A glutamate sat in a loop of the target, with a phenylalanine for a neighbour and a β-strand running close by. That patch, on a group-specific protein from Bacillaceae, was the site addressed by an 85-residue minibinder.

The target sequence: MFDPTAFDNLKTVLEGAVYDADLDGSISVTGRKDLVDLAAMSRVYEIQFQLKESKDAAAVFRLAMSLPELSGELLKTNDVHSCEIGLTFHEKGPEEFTFAKRMIEEDWGVNFKVRHQVMYDVPFKEYSHVYHVQFGRSISEDHVDDLMAMTEHAITTLEKIAEGGS

The starting binder: GPLAKFPFNDDIDVEIFDLEYDPATNTLTAIVRLIDKDGKTRTQKMTFDFNTGTLIIDILESDPDFSVSVDFEKLVELLVILLQQ

Predicted structure:
């Protein structure tokens, strides 16, 4: 039996929660990345999903652990190891202003700022919106229940974005 | 202070705080404050990639009631003119 890292355990929890929702038929997984980013000196996992019935909105979870943090775990210099956790929502459409930012802020609470980016190609065809939820914290294996709850909540938020803030 | 300030159209004044061109990436970046008729503001970082034609707008700060639509393609054209001065 091997002893997986905290990153691997958190990745497994997140991936399992998202794929369970895929198996239930509520969402589709549309992308995954598991990589070492040599420029940022970090290990990164991302998983992207959409509602089955809506293709104009998506959610992406990101887990990242720096190489210093990984080294501390592998060399057994610390007992507690943590990842950065990120959540972004993506929305495409004809409008520069949507209700999505407000909906995300309302769903995730006043303590989490939402950073909004708007992108489009020239000449214009549509806006691409990216909403970054700013958690401002790391998670550890002690926060597995929080990670599972965040996954369920992100699906709920994605449903609201896809409905156009009705 | 801003590098430039001017009325952009009837609805919006613009202040430019930082304007750069990076020849290594062929990108223009600017930090821009938009000011509506009521004095409400939005501050944003604009990045235009001349290779791809993609404009990225990172909204740094915004009054919650700021909702005036802006022709950012035209604003990028004006920023290019300012770089050439």
């Amino acid at each position: 039996m091997f002893d997986p890292t905290a990153f691997d355990n958190l990745k497994t929890v997140l991936e399992g929660a998202v794929y369970d929702a895929d198996l239930d038929g509520s969402i589709s997984v549309t992308g995954r990345k598991d990589l070492v980013d040599l420029a940022a000196m970090s290990r990164v996992y991302e998983i992207q999903f959409q509602l089955k019935e809506s293709k104009d909105a998506a959610a992406v979870f990101r887990l990242a652990m720096s190489l210093p943090e990984l080294s501390g775990e592998l060399l057994k210099t610390n007992d507690v190891h943590s990842c950065e956790i990120g959540l972004t929502f993506h929305e495409k459409g004809p409008e520069e202003f949507t209700f999505a930012k407000r909906m995300i802020e309302e769903d995730w609470g006043v303590n989490f700022k939402v950073r909004h980016q708007v992108m489009y190609d020239v000449p214009f065809k549509e806006y691409s919106h990216v909403y970054h939820v700013q958690f401002g914290r790391s998670i550890s294996e002690d926060h597995v229940d929080d990670l599972m709850a965040m996954t369920e909540h992100a699906i709920t938020t994605l449903e609201k974005i896809a409905e156009g803030g009705s | 202070g801003p590098l430039a300030k001017f009325p952009f159209n009837d609805d919006i004044d613009v202040e430019i705080f930082d304007l750069e061109y990076d020849p290594a990436t062929n990108t223009l970046t600017a930090i821009v404050r938009l000011i509506d008729k009521d004095g409400k503001t939005r501050t944003q970082k604009m990045t235009f990639d001349f290779n791809t034609g993609t404009l990225i707008i990172d909204i740094l700060e915004s009054d919650p009631d700021f909702s005036v639509s802006v022709d950012f393609e035209k604003l990028v054209e004006l920023l290019v003119i300012l770089l050439q001065q």

Every structure and outcome here came from computer prediction, and none was tested in the laboratory.

The glutamate was E96 and its neighbour F97. At the start, binder R42 formed a salt bridge with the first and rested against the second. The binder's fifth strand paired with the target's strand, its G53, L55, I57 and I59 making backbone hydrogen bonds to V122, Y120, V118 and H116, respectively. Each trial was built on the best design so far, called the reference, and compared with it.

## Trial 1: position 73

Changing E to T at position 73 left the ranking about the same. In the binder's helix, E73 had leaned against target V122, whereas the shorter threonine only grazed V122 and Y120. That contact seemed to matter little, and the starting design remained the reference.

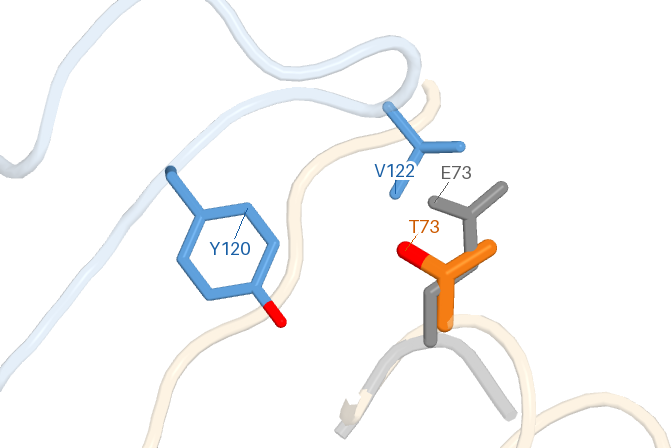
E to T at position 73 near target Y120 and V122, with the old side chain gray, the new one orange and target residues blue. Dashes in these pictures mark polar contacts in a single prediction; the text counts only contacts that most of the models share.

## Trial 2: position 67

With S to A at position 67, the design ranked about level with the reference. This loop serine had only brushed target F97, so its hydroxyl probably contributed little. The variant could not be placed confidently on the target, and serine stayed.

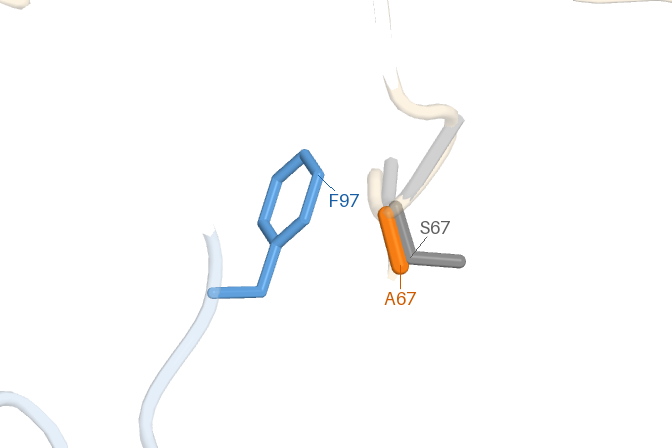
S to A at position 67, beside target F97.

## Trial 3: position 58

The mutation D to E at position 58 ranked lower. From the pairing strand, D58 had formed a salt bridge with target R115 and lain against Q117. Glutamate kept the charge but added a carbon, perhaps misplacing the carboxylate. With no reliable model of the complex, that remained an inference.

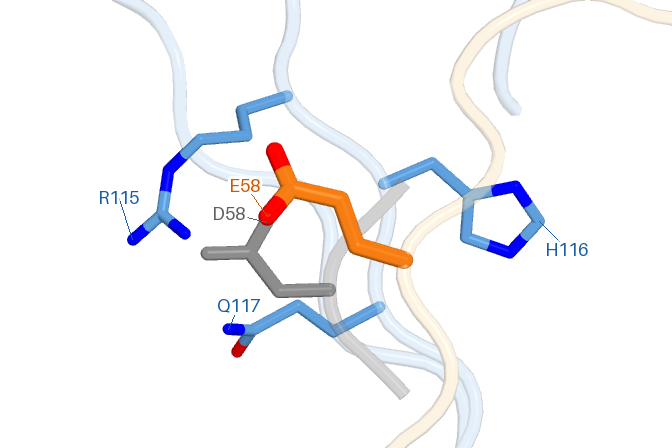
D to E at position 58, with target R115, H116 and Q117.

## Trial 4: position 68

Replacing V with Y at position 68 made no real difference to the ranking. The loop valine had been at the fringe of target F97. The tyrosine variant's placement was uncertain, so nothing showed that the ring had found a partner, and it was not kept.

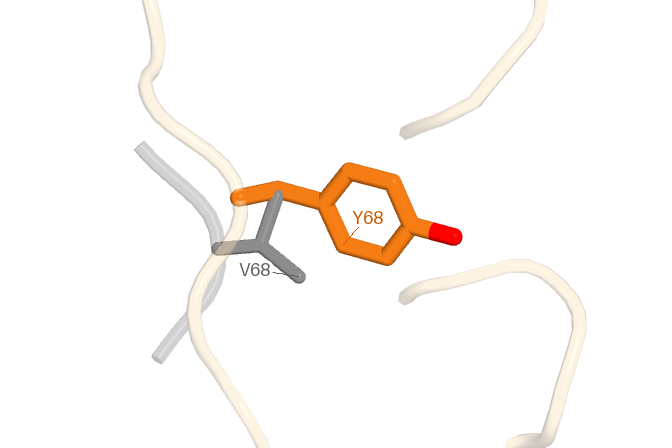
V to Y at position 68, with no target residue near enough to draw.

## Trial 5: position 48

The design with F to I at position 48 ranked lower. F48, on the binder's fourth strand, had made a hydrophobic contact with target V122. The smaller, branched isoleucine may have failed to fill the ring's space, although the variant gave no dependable arrangement to inspect.

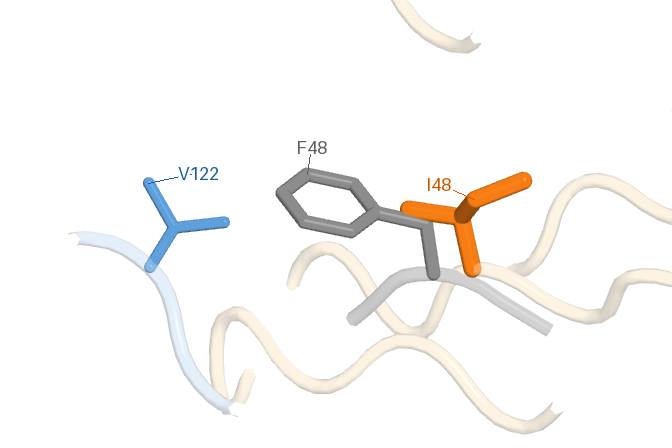
F to I at position 48, beside target V122.

## Trial 6: position 72

Changing F to Y at position 72 ranked higher. The phenylalanine, in the binder's helix, had made only glancing contact with target E96 and Y120. Tyrosine settled against both and hydrogen-bonded to E96, suggesting that the added hydroxyl gave the ring a polar anchor. Along the strand, binder I56 also came against target Q117, and D58 gained a hydrogen bond to it. This became the reference.

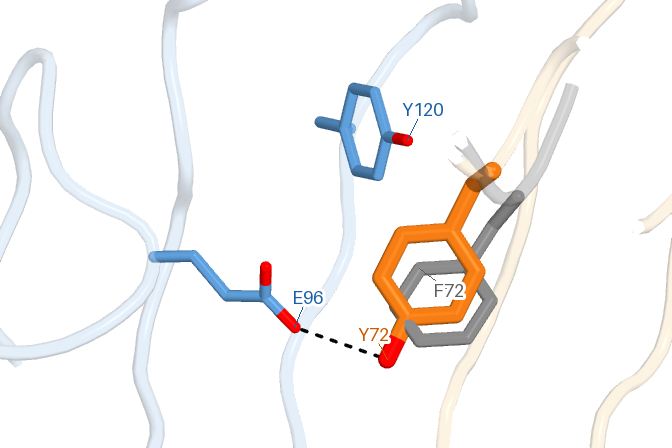
F to Y at position 72, with target E96 and Y120.

## Trial 7: position 66

F to E at position 66 lowered the ranking. In the reference, this loop phenylalanine lay against target F97. Glutamate removed that aromatic contact and brought negative charge toward the loop carrying E96. Either could have hurt, but the variant's position on the target was too uncertain to say.

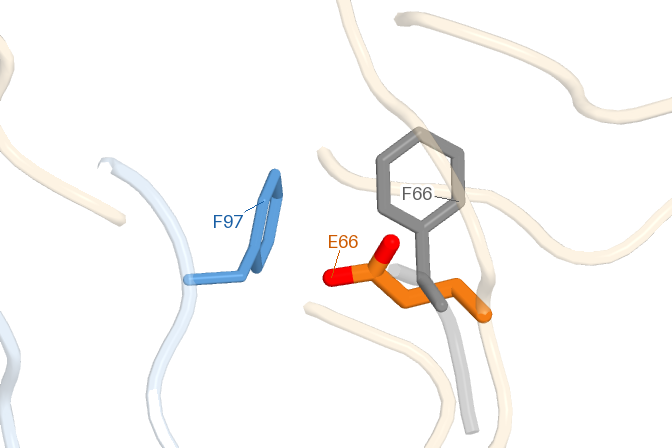
F to E at position 66 near target F97, with the variant overlaid on the earlier design's pose.

## Trial 8: position 57

With I to Y at position 57, the design ranked far higher. Tyrosine preserved both the backbone pairing and the side-chain contact that isoleucine had made with target V118, and it also reached E96 with a hydrogen bond. Binder S69 gained a hydrogen bond to E96 too. A carboxylate can accept from several donors at once, and this fuller network plausibly explained the gain. The new reference carried Y57 and Y72.

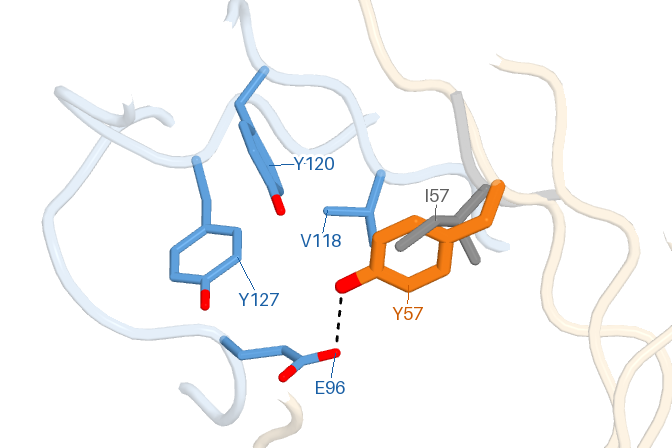
I to Y at position 57, among target E96, V118, Y120 and Y127.

## Trial 9: position 67

The mutation S to K at position 67 ranked about the same. Lysine lay along target F97, which serine had hardly reached, but binder Y72 lost its hydrogen bond to E96. The gain and loss may have cancelled, and the reference stood.

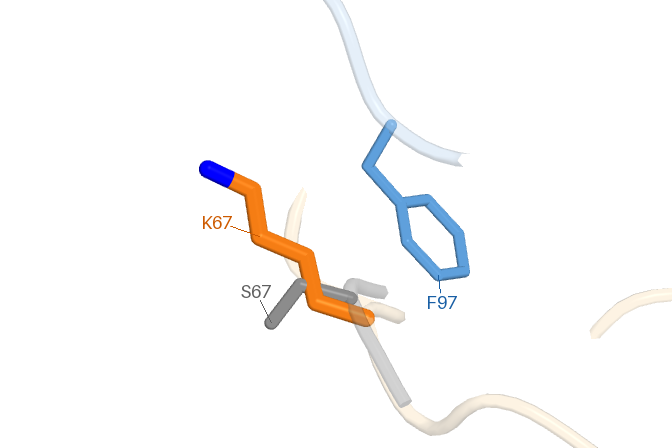
S to K at position 67, next to target F97.

## Trial 10: position 55

Replacing L with K at position 55 sent the design far lower. L55 had paired with target Y120 through its backbone and nestled against it with its side chain. No trustworthy complex emerged with lysine. A charged group was probably a poor fit for this hydrophobic spot in the strand pairing.

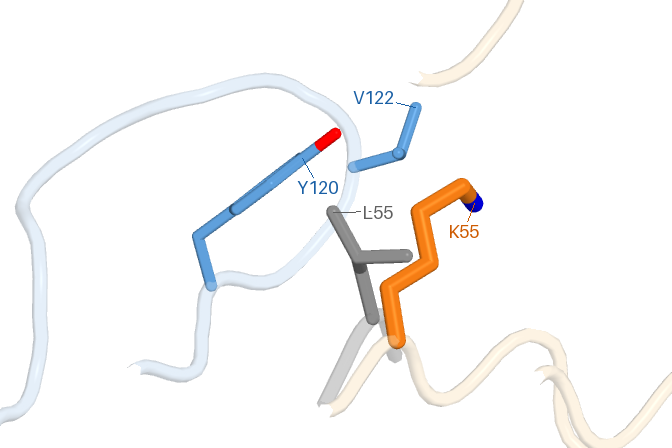
L to K at position 55, with target Y120 and V122.

## Trial 11: positions 54 and 70

Together, T to R at position 54 and V to P at position 70 ranked higher. On the pairing strand, threonine's hydrogen bond to target D121 became a salt bridge from arginine. Proline, like the valine before it, only skimmed E96, though it may have stiffened its loop. The charge pair was the visible change, but neither mutation was tried alone, so the credit could not be divided. Both entered the reference.

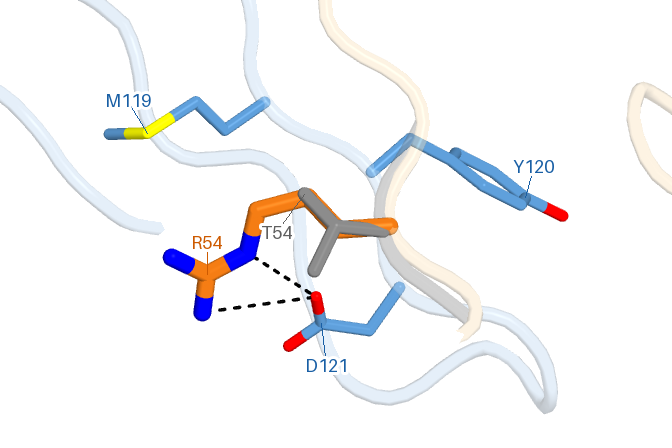
T to R at position 54, with target M119, Y120 and D121.

## Trial 12: position 57

Y to W at position 57 left the ranking essentially unchanged. Tryptophan kept the hydrogen bond to target E96 and the contacts with V118, while spreading against E96, Y120 and Y127. Binder R54 also drew against D121, and E73 hydrogen-bonded to the backbone of target F124. The extra contacts brought no clear benefit, suggesting that either aromatic donor could serve. Tyrosine stayed.

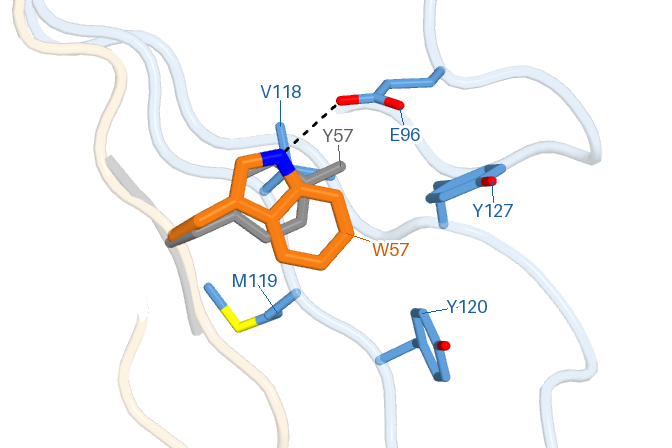
Y to W at position 57, among target E96, V118, M119, Y120 and Y127.

## Trial 13: positions 57 and 72

The pairing of Y to T at position 57 with Y to E at position 72 ranked far lower. Both tyrosines had hydrogen-bonded to target E96, with their rings against V118 and Y120, respectively. Threonine was probably too short to reach E96, and glutamate would be expected to repel it. The complex could not be modelled with confidence, and the two effects could not be separated.

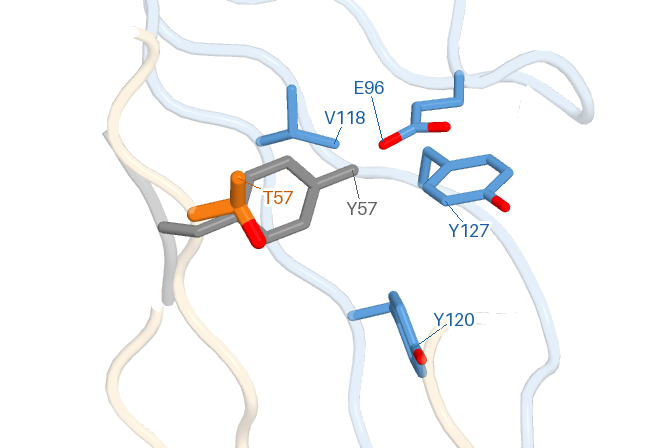
Y to T at position 57, with target E96, V118, Y120 and Y127.

## Trial 14: positions 57 and 67

A design carrying Y to A at position 57 and S to N at position 67 came out far lower. Alanine kept the backbone pairing with target V118 but lost the side-chain contact and the hydrogen bond to E96. Asparagine moved into closer contact with F97. Since earlier changes at 67 had been neutral, the missing tyrosine was the likelier cause, though this trial did not isolate it.

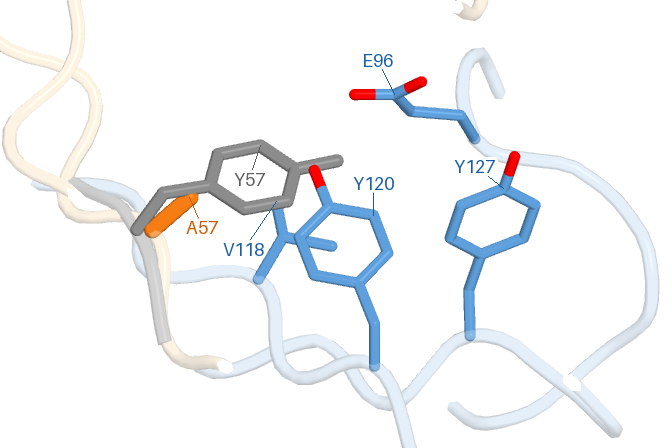
Y to A at position 57, near target E96, V118, Y120 and Y127.

## Trial 15: position 72

Changing Y to R at position 72 ranked lower. Arginine formed a salt bridge with target E96 but gave up the ring's contacts with E96 and Y120. Meanwhile, binder R42 lost its own bridge to E96, F48 came away from V122, and F66 from F97. The new arginine apparently displaced an existing partner and loosened the surrounding interface.

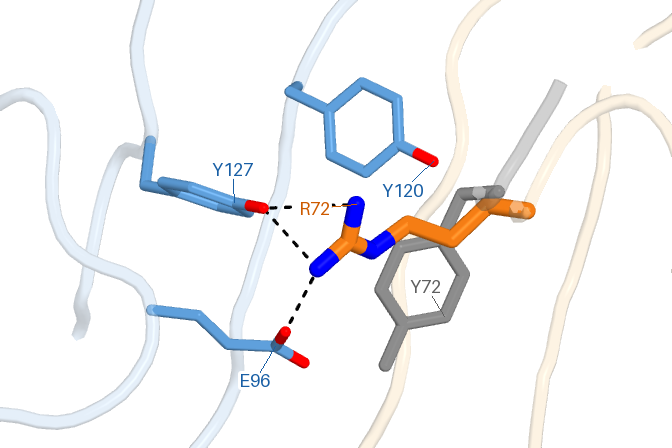
Y to R at position 72, with target E96, Y120 and Y127.

## Trial 16: position 20

E to D at position 20 neither raised nor lowered the ranking appreciably. On the binder's second strand, neither residue made a lasting contact with the target, so a neutral result was unsurprising. The reference kept glutamate.

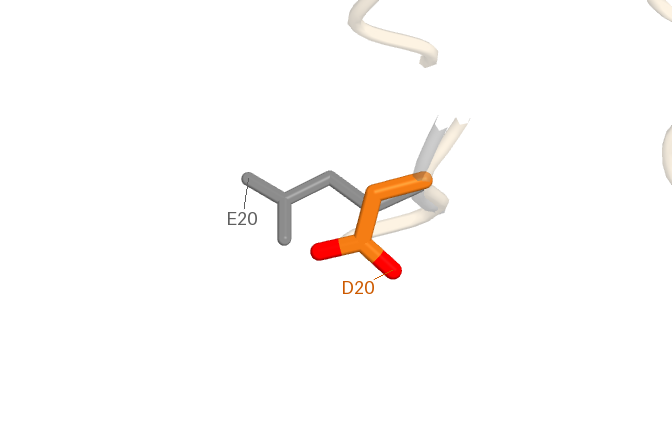
E to D at position 20, with no target residue within drawing range.

## Trial 17: positions 42 and 69

With R to I at position 42 and S to I at position 69, the design ranked far lower. R42 had bridged to target E96 and rested against F97, while S69 had hydrogen-bonded to E96 from a loop. Isoleucine could supply neither polar interaction, probably leaving the carboxylate short of partners. The variant's placement was unreliable, and neither mutation could be blamed alone.

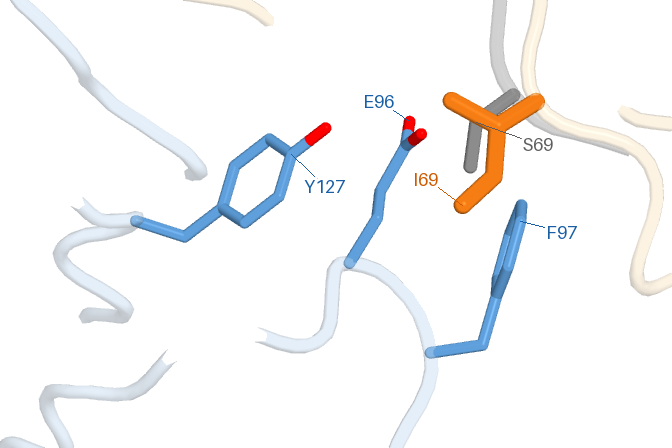
S to I at position 69, with target E96, F97 and Y127.

## Trial 18: positions 55 and 70

Combining L to W at position 55 with P to R at position 70 ranked far lower. Tryptophan retained leucine's contacts with target Y120, and arginine reached F124 and Y127, where proline had merely grazed E96. Binder Y57 gained contact with E96 and Y120, and I59 with V118. However, R42 and F66 both left F97, and S69 lost its hydrogen bond to E96. The binder seemed to have shifted away from that loop, though either mutation could have been responsible.

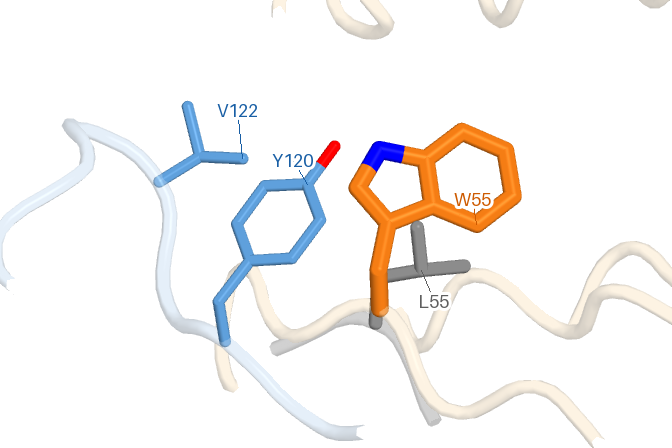
L to W at position 55, beside target Y120 and V122.

## What the target asked for

The best design was the reference set in trial 11, carrying R54, Y57, P70 and Y72. It ranked far higher than the start, and its interface was predicted with confidence.

Its sequence: GPLAKFPFNDDIDVEIFDLEYDPATNTLTAIVRLIDKDGKTRTQKMTFDFNTGRLIYDILESDPDFSVSPDYEKLVELLVILLQQ

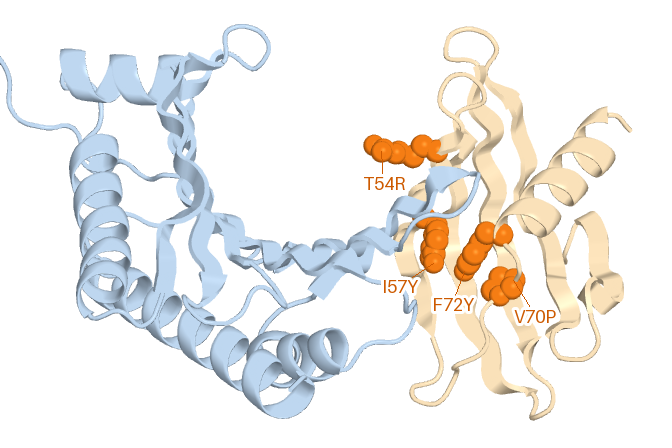
The whole final complex, with the target pale blue, the binder pale orange and the side chains changed from the start as orange spheres.

The predictions favored a binder strand paired with target H116 to V122, combined with a cluster of partners around E96. The clearest gains came from aromatic hydrogen-bond donors facing that glutamate: tyrosine at binder position 72, and tyrosine at 57, where tryptophan did about as well. R42 and S69 completed the cluster.

Around it, the predictions favored hydrophobic side chains, with F48 against target V122, L55 against Y120 and F66 against F97. Complementary charges lay along the strand, with D58 facing target R115 and R54 facing D121, although R54 was only tested together with P70. Positions 20, 67, 68 and 73 were indifferent to the single mutations tried.

The changes to avoid were charge at 55 or 66, isoleucine at 48, a longer acid at 58 and arginine in place of the ring at 72. Designs that stripped donors from E96 by shrinking 57 or replacing 42 and 69 also fared badly. Extra contacts alone did not lift the ranking, and the predictions favored additions that left the grip on E96 and F97 intact.